# Minibinder mutations against a DUF1795 domain-containing protein

The target is a DUF1795 domain-containing protein from a Chloroflexota bacterium.

Target sequence: MLTPKHYRIWAGVGFLLVSMMGSFSARFTPTPFASTYTPYPTYTFYPTYTLYPTYTPYPTATITPTPDTRITLPPPITDAQLETIVREWRVGSRYTHGTGIFTMADLPGWDRQQHGVVEEAYVVFNNLLLSSFVEVGVVEWAGGSSTSAARDWFDEKALAEIWSVYDSFKEVESTDTGDTLTLDYLLTFRQAPYKGEVYLHPMGEHIVMVTIVVPANSPRLLTLLHKLIVPTIVINDDFEGEAA

Starting binder: EEENLEGLSPKERRRALRRMRREARERARAQGPSEEQLNEMRRLLRRLLELGQEGISADNAAEIRDILQKLIHLRYEMGAAAMKEAKKFIDAN

Predicted starting complex, target first:
Amino acid sequence: MLTPKHYRIWAGVGFLLVSMMGSFSARFTPTPFASTYTPYPTYTFYPTYTLYPTYTPYPTATITPTPDTRITLPPPITDAQLETIVREWRVGSRYTHGTGIFTMADLPGWDRQQHGVVEEAYVVFNNLLLSSFVEVGVVEWAGGSSTSAARDWFDEKALAEIWSVYDSFKEVESTDTGDTLTLDYLLTFRQAPYKGEVYLHPMGEHIVMVTIVVPANSPRLLTLLHKLIVPTIVINDDFEGEAA
Amino acid sequence: EEENLEGLSPKERRRALRRMRREARERARAQGPSEEQLNEMRRLLRRLLELGQEGISADNAAEIRDILQKLIHLRYEMGAAAMKEAKKFIDAN
Repeated sequence: MLTPKHYRIWAGVGFLLVSMMGSFSARFTPTPFASTYTPYPTYTFYPTYTLYPTYTPYPTATITPTPDTRITLPPPITDAQLETIVREWRVGSRYTHGTGIFTMADLPGWDRQQHGVVEEAYVVFNNLLLSSFVEVGVVEWAGGSSTSAARDWFDEKALAEIWSVYDSFKEVESTDTGDTLTLDYLLTFRQAPYKGEVYLHPMGEHIVMVTIVVPANSPRLLTLLHKLIVPTIVINDDFEGEAA
Repeated sequence: EEENLEGLSPKERRRALRRMRREARERARAQGPSEEQLNEMRRLLRRLLELGQEGISADNAAEIRDILQKLIHLRYEMGAAAMKEAKKFIDAN
């Protein structure tokens, strides 16, 4: 019998790894810069403490049953849990990214990790108990306000990487309003089904990308997170600061 | 960082510098991850698995959060290679 600890281990580890899946890969745009210079820094890195490659010991070839790595999702989200999220969101302060390039509503009670610089800024909100995350990215890009350019950019640069840790993914719906593009996905990780959404809002010099992943048994959570977060994202169009 | 920056307005200069930094980062990522980056990512993933085996609790929540922050920074630095390495780790465990 699997113990409750083993369920939490695999659900937690799997979710934490997939929460790294945000929109990192969306930043690989083709280089319009035709520099033949490679301003490659001369190596000034000192060696780290580890001078040898670290082998991960691979089990010797014995016939061992494959461990059961299936993930058990949390129960479907309840009305009380949804109400708690709304209540906390309503009284929460706004979040400002460390670079200053954008602000948005906070998700109080969710774990927040931010990263990036002014030209590619990201924040991830994780909720381990709900096996869910929201990532918001604001990226400088060359595609203007075109949703077709946003689709091409996403397909070329982001798609293969954003879902790469999942066992499978399938786009099930695409909604283009003329100003924004929303792509809906079914995802599988270790036999657990998830729903994913990628929202793209090209805004001239920037593109906003919001990624939401929830367990497939809790589609109301995805709808709520979209409503609570997407309309609240504000870009500082005349930002002049440089992140240190 | 000096090429053709003179004569630009302050706004144009800032944009040019940001573009140059982005392109330098993309070139660095295209060269592939360093062994130091790979070793650090493997160390963090192993530690995260150990903490998950102990059970996620108030006692280890701060360490887990720190590991997540470091993993997200590595993903930023390594690009697609980070996800390939994470997939290898998942498949091995």

All structures and changes in binding described here come from computation, not measurement.

## Helix 1 and the other binder helices

The first design mutates binder arginine 25 to lysine and arginine 75 to glutamine. Arg25, in helix 1, forms salt bridges with target Glu119 and Glu120, while Arg75, in helix 3, rests against target Phe24. The pair is predicted to be damaging, so the starting binder remains the parent sequence. In a shifted pose, Lys25 finds no steady partner and Gln75 only grazes target Val18. Lysine keeps the charge but may bridge neighboring carboxylates less well than arginine's broad guanidinium group.

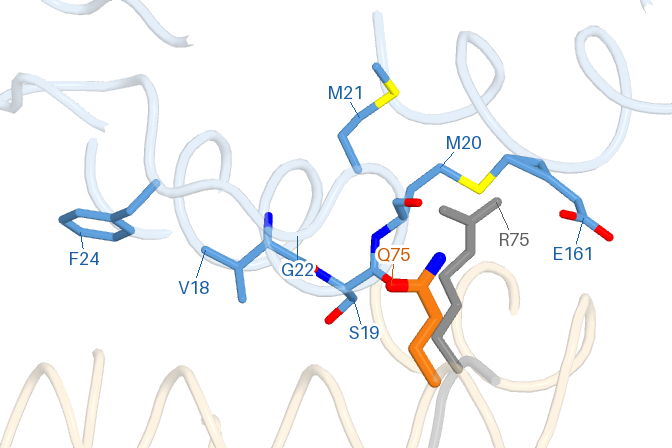
Arginine 75 to glutamine near target Val18 and Phe24, with the old side chain gray, the new one orange and target residues blue. Throughout, dashed lines are the polar contacts of just the one model drawn; the text counts only contacts that most of the models share.

Next, helix 1 changes from arginine 22 to serine and from glutamate 26 to proline. Arg22 hydrogen-bonds to the backbone of target Glu140, and Glu26 has no steady contact. This design ranks far lower and cannot be placed reliably on the target. Proline may disrupt the helix, while serine lacks arginine's reach.

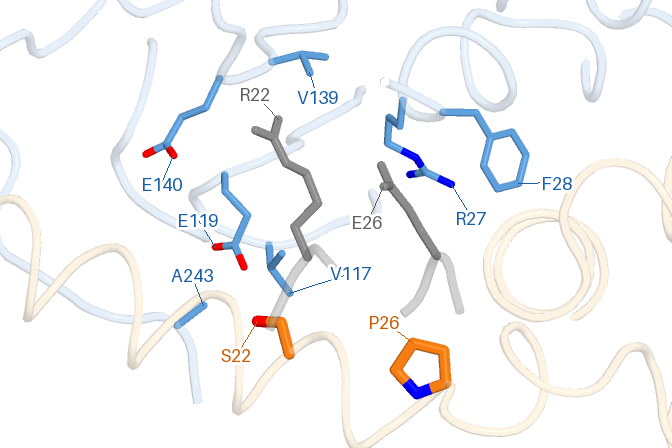
Arginine 22 to serine and glutamate 26 to proline, overlaid on the earlier pose near target Glu119 and Glu140.

Mutating leucine 49 to alanine and methionine 83 to tyrosine alters helices 2 and 4. Leu49 brushes target Val13, and Met83 lightly touches target Glu161, Ser164 and Val165. The combination is predicted to be severely damaging, and its pose is uncertain. Lost hydrophobic bulk or a poorly accommodated tyrosine could be responsible.

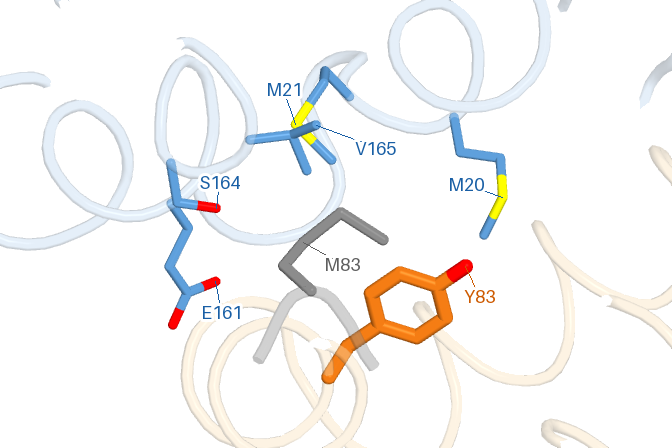
Methionine 83 to tyrosine, overlaid on the earlier pose near target Glu161, Ser164 and Val165.

## Helix 3 and its surroundings

The fourth design combines glycine 52 to alanine, in helix 2, with tyrosine 76 to phenylalanine, in helix 3. Gly52 grazes target Ile9, and Tyr76 lies against target Gly116 and Glu120. Together they are predicted to be advantageous, and this becomes the parent sequence. Ala52 makes no steady contact, but in the adjusted pose Phe76 also reaches target His115, Val117 and Tyr122, and binder Lys87 meets target Val165. Removing the hydroxyl may let the ring settle more closely, although neither mutation is tested alone.

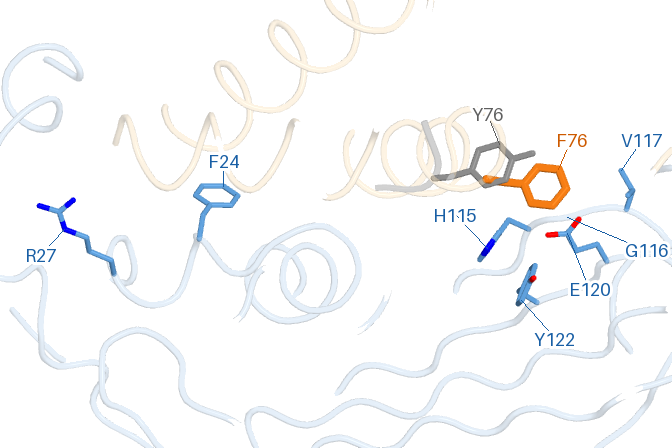
Tyrosine 76 to phenylalanine beside target His115, Gly116, Val117, Glu120 and Tyr122.

The following design changes phenylalanine 76 to leucine and isoleucine 90 to tyrosine. Phe76 covers the patch just described, while Ile90, in helix 4, touches target Phe189 and makes a backbone hydrogen bond to target Arg190. It ranks much lower. The binder shifts, Leu76 retains only target Gly116 and Glu120, and Tyr90 lies against target Val13 and Leu16 instead. The larger residue may not fit beside Phe189, costing helix 4 an anchor.

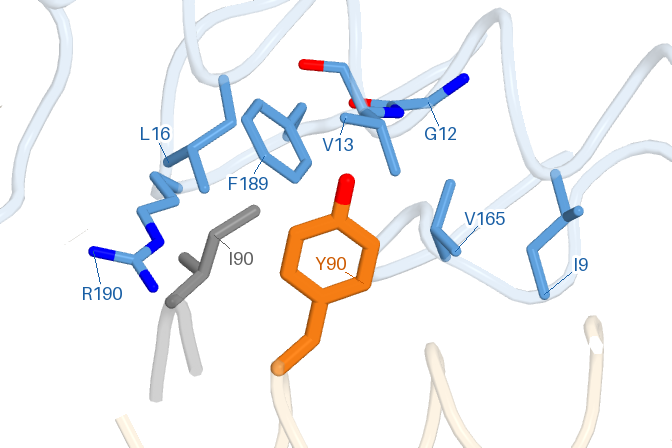
Isoleucine 90 to tyrosine with target Val13, Leu16, Phe189 and Arg190.

Leucine 68 to valine is then paired with phenylalanine 76 to tyrosine, both in helix 3. Leu68 only skims target Gln113, and Phe76 occupies the patch around target Val117. The predicted effect is damaging. The pose moves, Val68 meets target Met20, and Tyr76 keeps the patch except for Val117. This fits a preference for phenylalanine over tyrosine, though valine's low helix propensity could also contribute.

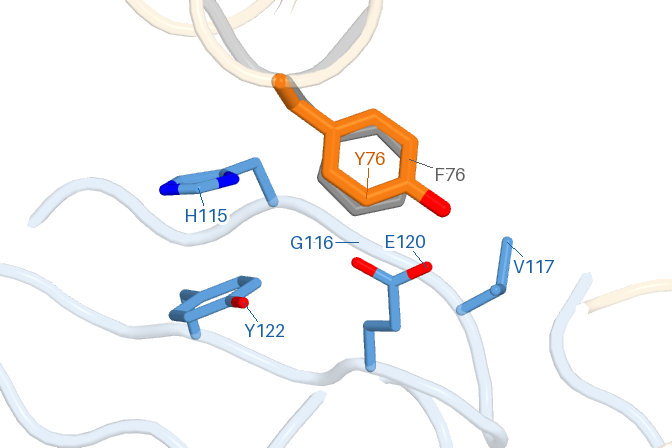
Phenylalanine 76 to tyrosine near target His115, Val117 and Tyr122.

The seventh design mutates alanine 52 to glycine, leucine 68 to glutamine and isoleucine 72 to leucine. Ala52 has no steady partner, Leu68 grazes target Gln113, and Ile72, in helix 3, contacts target Met20, Gln113 and His115. It ranks higher, and all three mutations enter the parent sequence. With the binder repositioned, Gly52 again brushes target Ile9, and Gln68 hydrogen-bonds to the backbone of target Ser23 and rests on Phe24. Leu72 exchanges target Met20 for Gly22. Glutamine may suit the available backbone, and leucine favors helices, but their contributions cannot be separated.

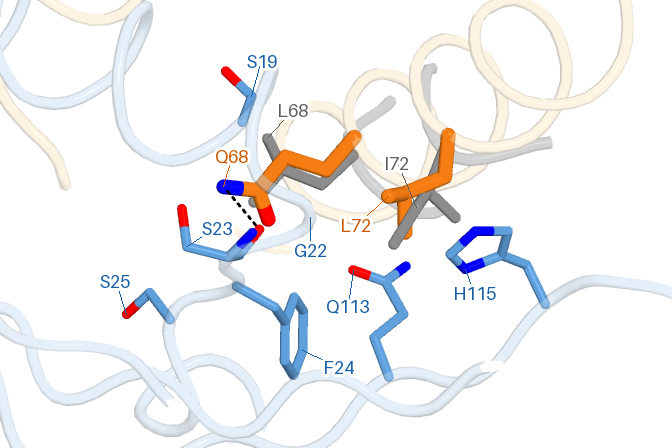
Leucine 68 to glutamine and isoleucine 72 to leucine near target Ser23, Phe24, Gln113 and His115.

Another design carries arginine 22 to glutamine, leucine 48 to serine and phenylalanine 76 to proline. Arg22 lightly touches target Glu119, Glu140 and Trp141; Leu48, in helix 2, rests on target Leu16; and Phe76 holds its usual patch. These are predicted to be highly damaging. In the altered pose, Gln22 hydrogen-bonds to target Glu120, but Ser48 merely grazes target Leu17 and Pro76 loses steady contact. Lost nonpolar packing and a distorted helix 3 are plausible causes.

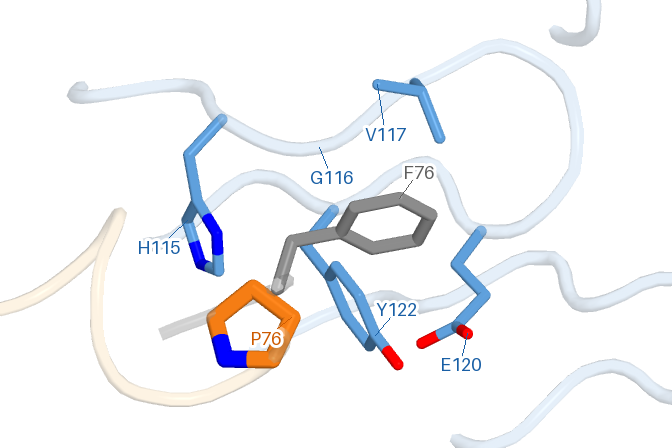
Phenylalanine 76 to proline near target His115, Val117 and Tyr122.

## Charged and nonpolar surfaces

The ninth design introduces arginine 25 to phenylalanine and alanine 82 to leucine. Arg25 pairs with target Glu119 and Glu120, while Ala82, in helix 4, just reaches target Met20. It ranks far below the parent sequence, with no dependable placement. Phenylalanine cannot form salt bridges, and the earlier lysine result also fits a preference for arginine here, though both came with other mutations.

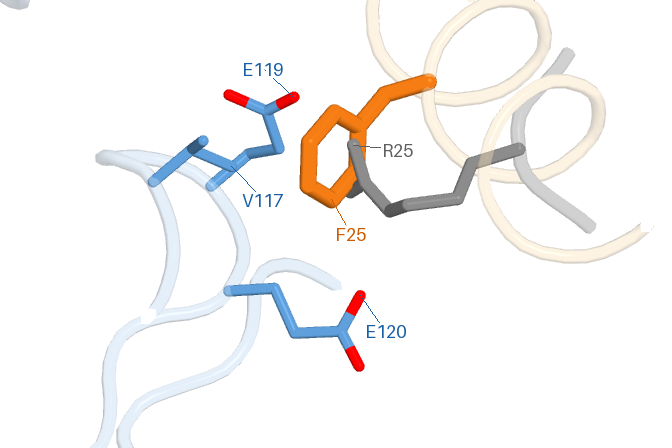
Arginine 25 to phenylalanine, overlaid on the earlier pose beside target Glu119 and Glu120.

Binder leucine 17 to glutamate accompanies glutamine 68 to methionine. Leu17, in helix 1, has no steady contact, whereas Gln68 engages target Ser23 and Phe24. The mutations are predicted to be tolerated, ranking about level, and the parent sequence stays. Glu17 also lacks a partner, while Met68, in a shifted pose, lies against target Leu16, Met20 and Gln113. Nonpolar packing may compensate for the lost hydrogen bond.

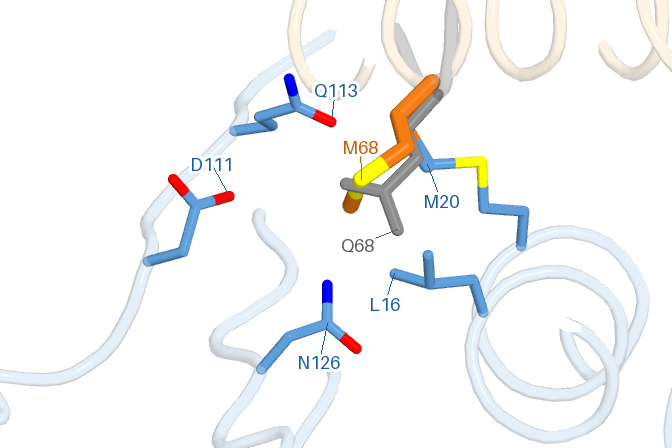
Glutamine 68 to methionine near target Leu16, Met20 and Gln113, with the old binder overlaid on the new pose.

Leucine 45 to glutamine and alanine 80 to aspartate come next. Leu45, in helix 2, has no steady target contact, and the backbone of Ala80, in helix 4, hydrogen-bonds to target Glu161. The prediction is strongly damaging, and the binding pose is unresolved. Aspartate may repel Glu161, and glutamine could weaken the binder's own hydrophobic packing.

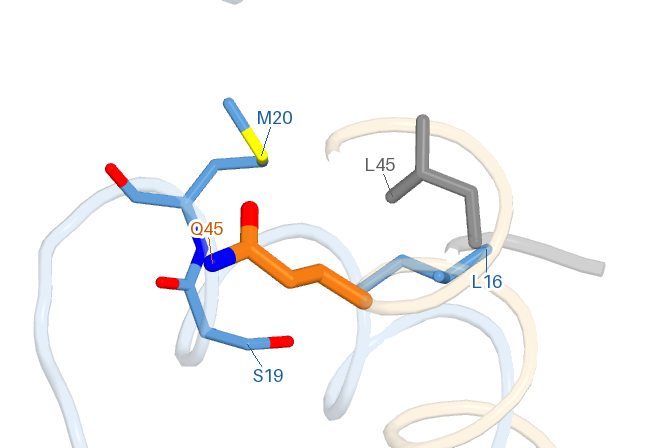
Leucine 45 to glutamine, overlaid on the earlier pose near target Leu16, Ser19 and Met20.

The twelfth design has glutamate 54 to tyrosine and phenylalanine 76 to threonine. Glu54, in helix 2, lacks a steady partner, while Phe76 spans target His115 to Tyr122. Its rank is essentially unchanged, and it is not adopted. Tyr54 makes no steady contact, and Thr76 only brushes target His115, Gly116 and Val117. New contacts from binder Arg22 to target Glu119 and Glu140, and from binder Gln68 to target Gln113, may compensate. A ring at position 76 therefore appears dispensable in this context.

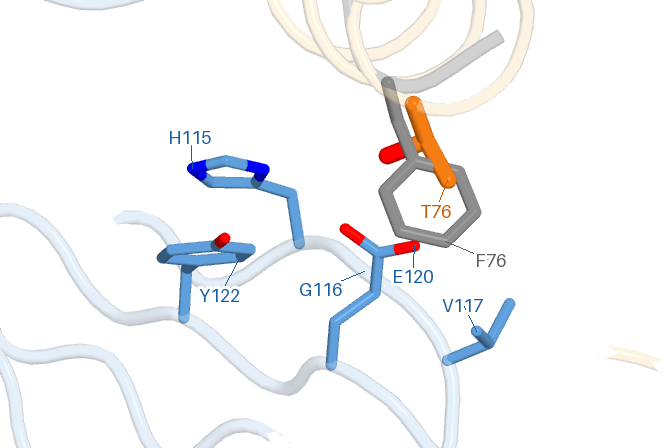
Phenylalanine 76 to threonine beside target His115, Gly116 and Val117.

## Helix 4 and the target surface around Glu161 and Val165

Glutamate 54 to proline is tried with lysine 87 to glutamine. Glu54 has no steady contact, but Lys87, in helix 4, rests on target Val165 and forms a salt bridge with target Asp167. This design ranks lower. Pro54 gains no partner, Gln87 only skims target Ser164 and Val165, and binder Ile90 loses its hydrogen bond to target Arg190 as the pose shifts. Removing the charge may loosen helix 4, or proline may disturb helix 2.

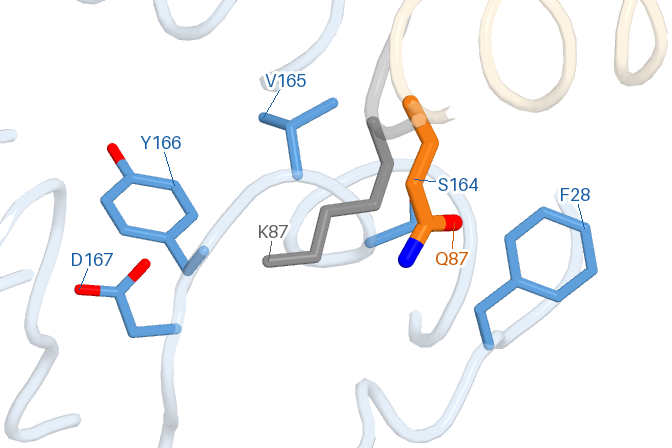
Lysine 87 to glutamine near target Ser164, Val165 and Asp167.

A further design mutates arginine 29 to leucine and alanine 80 to valine. Arg29, in helix 1, forms a salt bridge with target Glu120, and Ala80's backbone bonds to target Glu161. Both together are predicted to be damaging. The binder moves, Leu29 has no steady partner, and Val80 presses against target Ala160 and Glu161 without the hydrogen bond. New salt bridges from binder Arg22 and Arg75 apparently do not offset these losses.

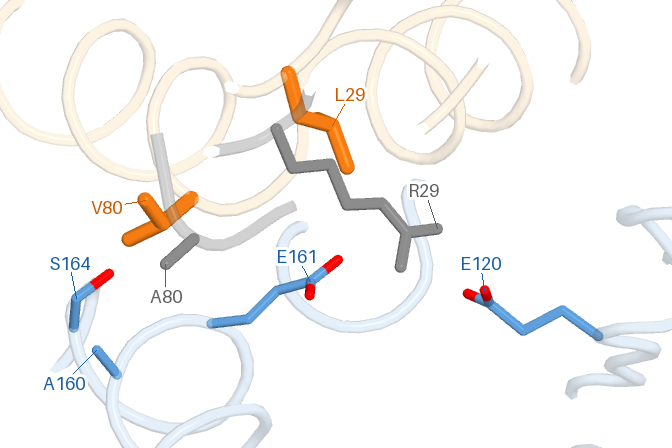
Arginine 29 to leucine and alanine 80 to valine with target Glu120, Ala160 and Glu161.

The fifteenth design joins glutamate 77 to leucine with methionine 83 to phenylalanine. Glu77, in helix 3, has no steady contact, while Met83 touches target Met20, Glu161 and Val165. It is predicted to be advantageous and becomes the parent sequence. Leu77 gains no partner, Phe83 retains only target Glu161, and binder Phe76 loses target His115, so the contacts do not explain the gain. Removing a negative charge could help against this acidic target.

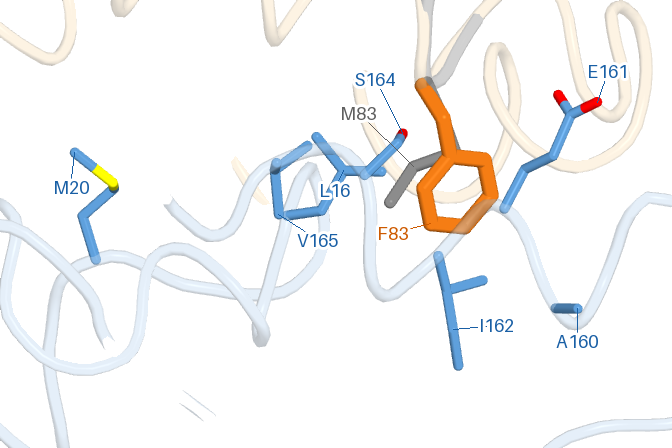
Methionine 83 to phenylalanine near target Met20, Glu161 and Val165.

## The interface as a whole

This last design is the best overall, ranking far above the start with a confidently predicted interface. It carries leucine 68 to glutamine, isoleucine 72 to leucine, tyrosine 76 to phenylalanine, glutamate 77 to leucine and methionine 83 to phenylalanine.

Final binder: EEENLEGLSPKERRRALRRMRREARERARAQGPSEEQLNEMRRLLRRLLELGQEGISADNAAEIRDIQQKLLHLRFLMGAAAFKEAKKFIDAN

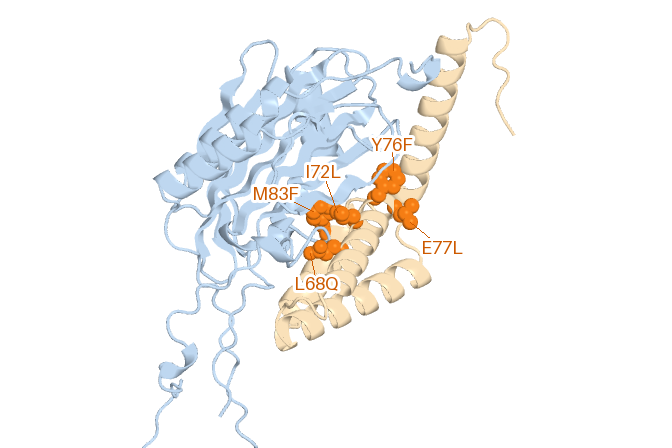
The final complex, with the target pale blue, the binder pale orange and side chains that differ from the start as orange spheres.

The predictions favor an arginine-rich helix 1. Binder Arg21, Arg25 and Arg29 pair with target Glu119 and Glu120, while Arg14, Arg15 and Arg18 reach acids including target Glu140, Glu205 and Glu240, although those three arginines are never varied. In helix 2, Leu45, Leu48 and Leu49 supply nonpolar contacts with target Leu17, Met20 and Trp10, respectively.

On helix 3, the favored arrangement places Leu72 against target Gln113 and His115, and phenylalanine at 76 against target Val117 and Tyr122, though threonine is tolerated in one combination. Position 68 accepts a long, flexible glutamine or methionine. On helix 4, the predictions favor a small Ala80 and a nonpolar Phe83 by target Glu161, Lys87 against target Val165, and Ile90 beside target Phe189.

Because every mutation comes with others, individual preferences remain inferences. The predictions argue against proline within helices, removing the arginines that face target Glu119 and Glu120, shrinking or making polar the helix 2 leucines, and placing an acid beside target Glu161.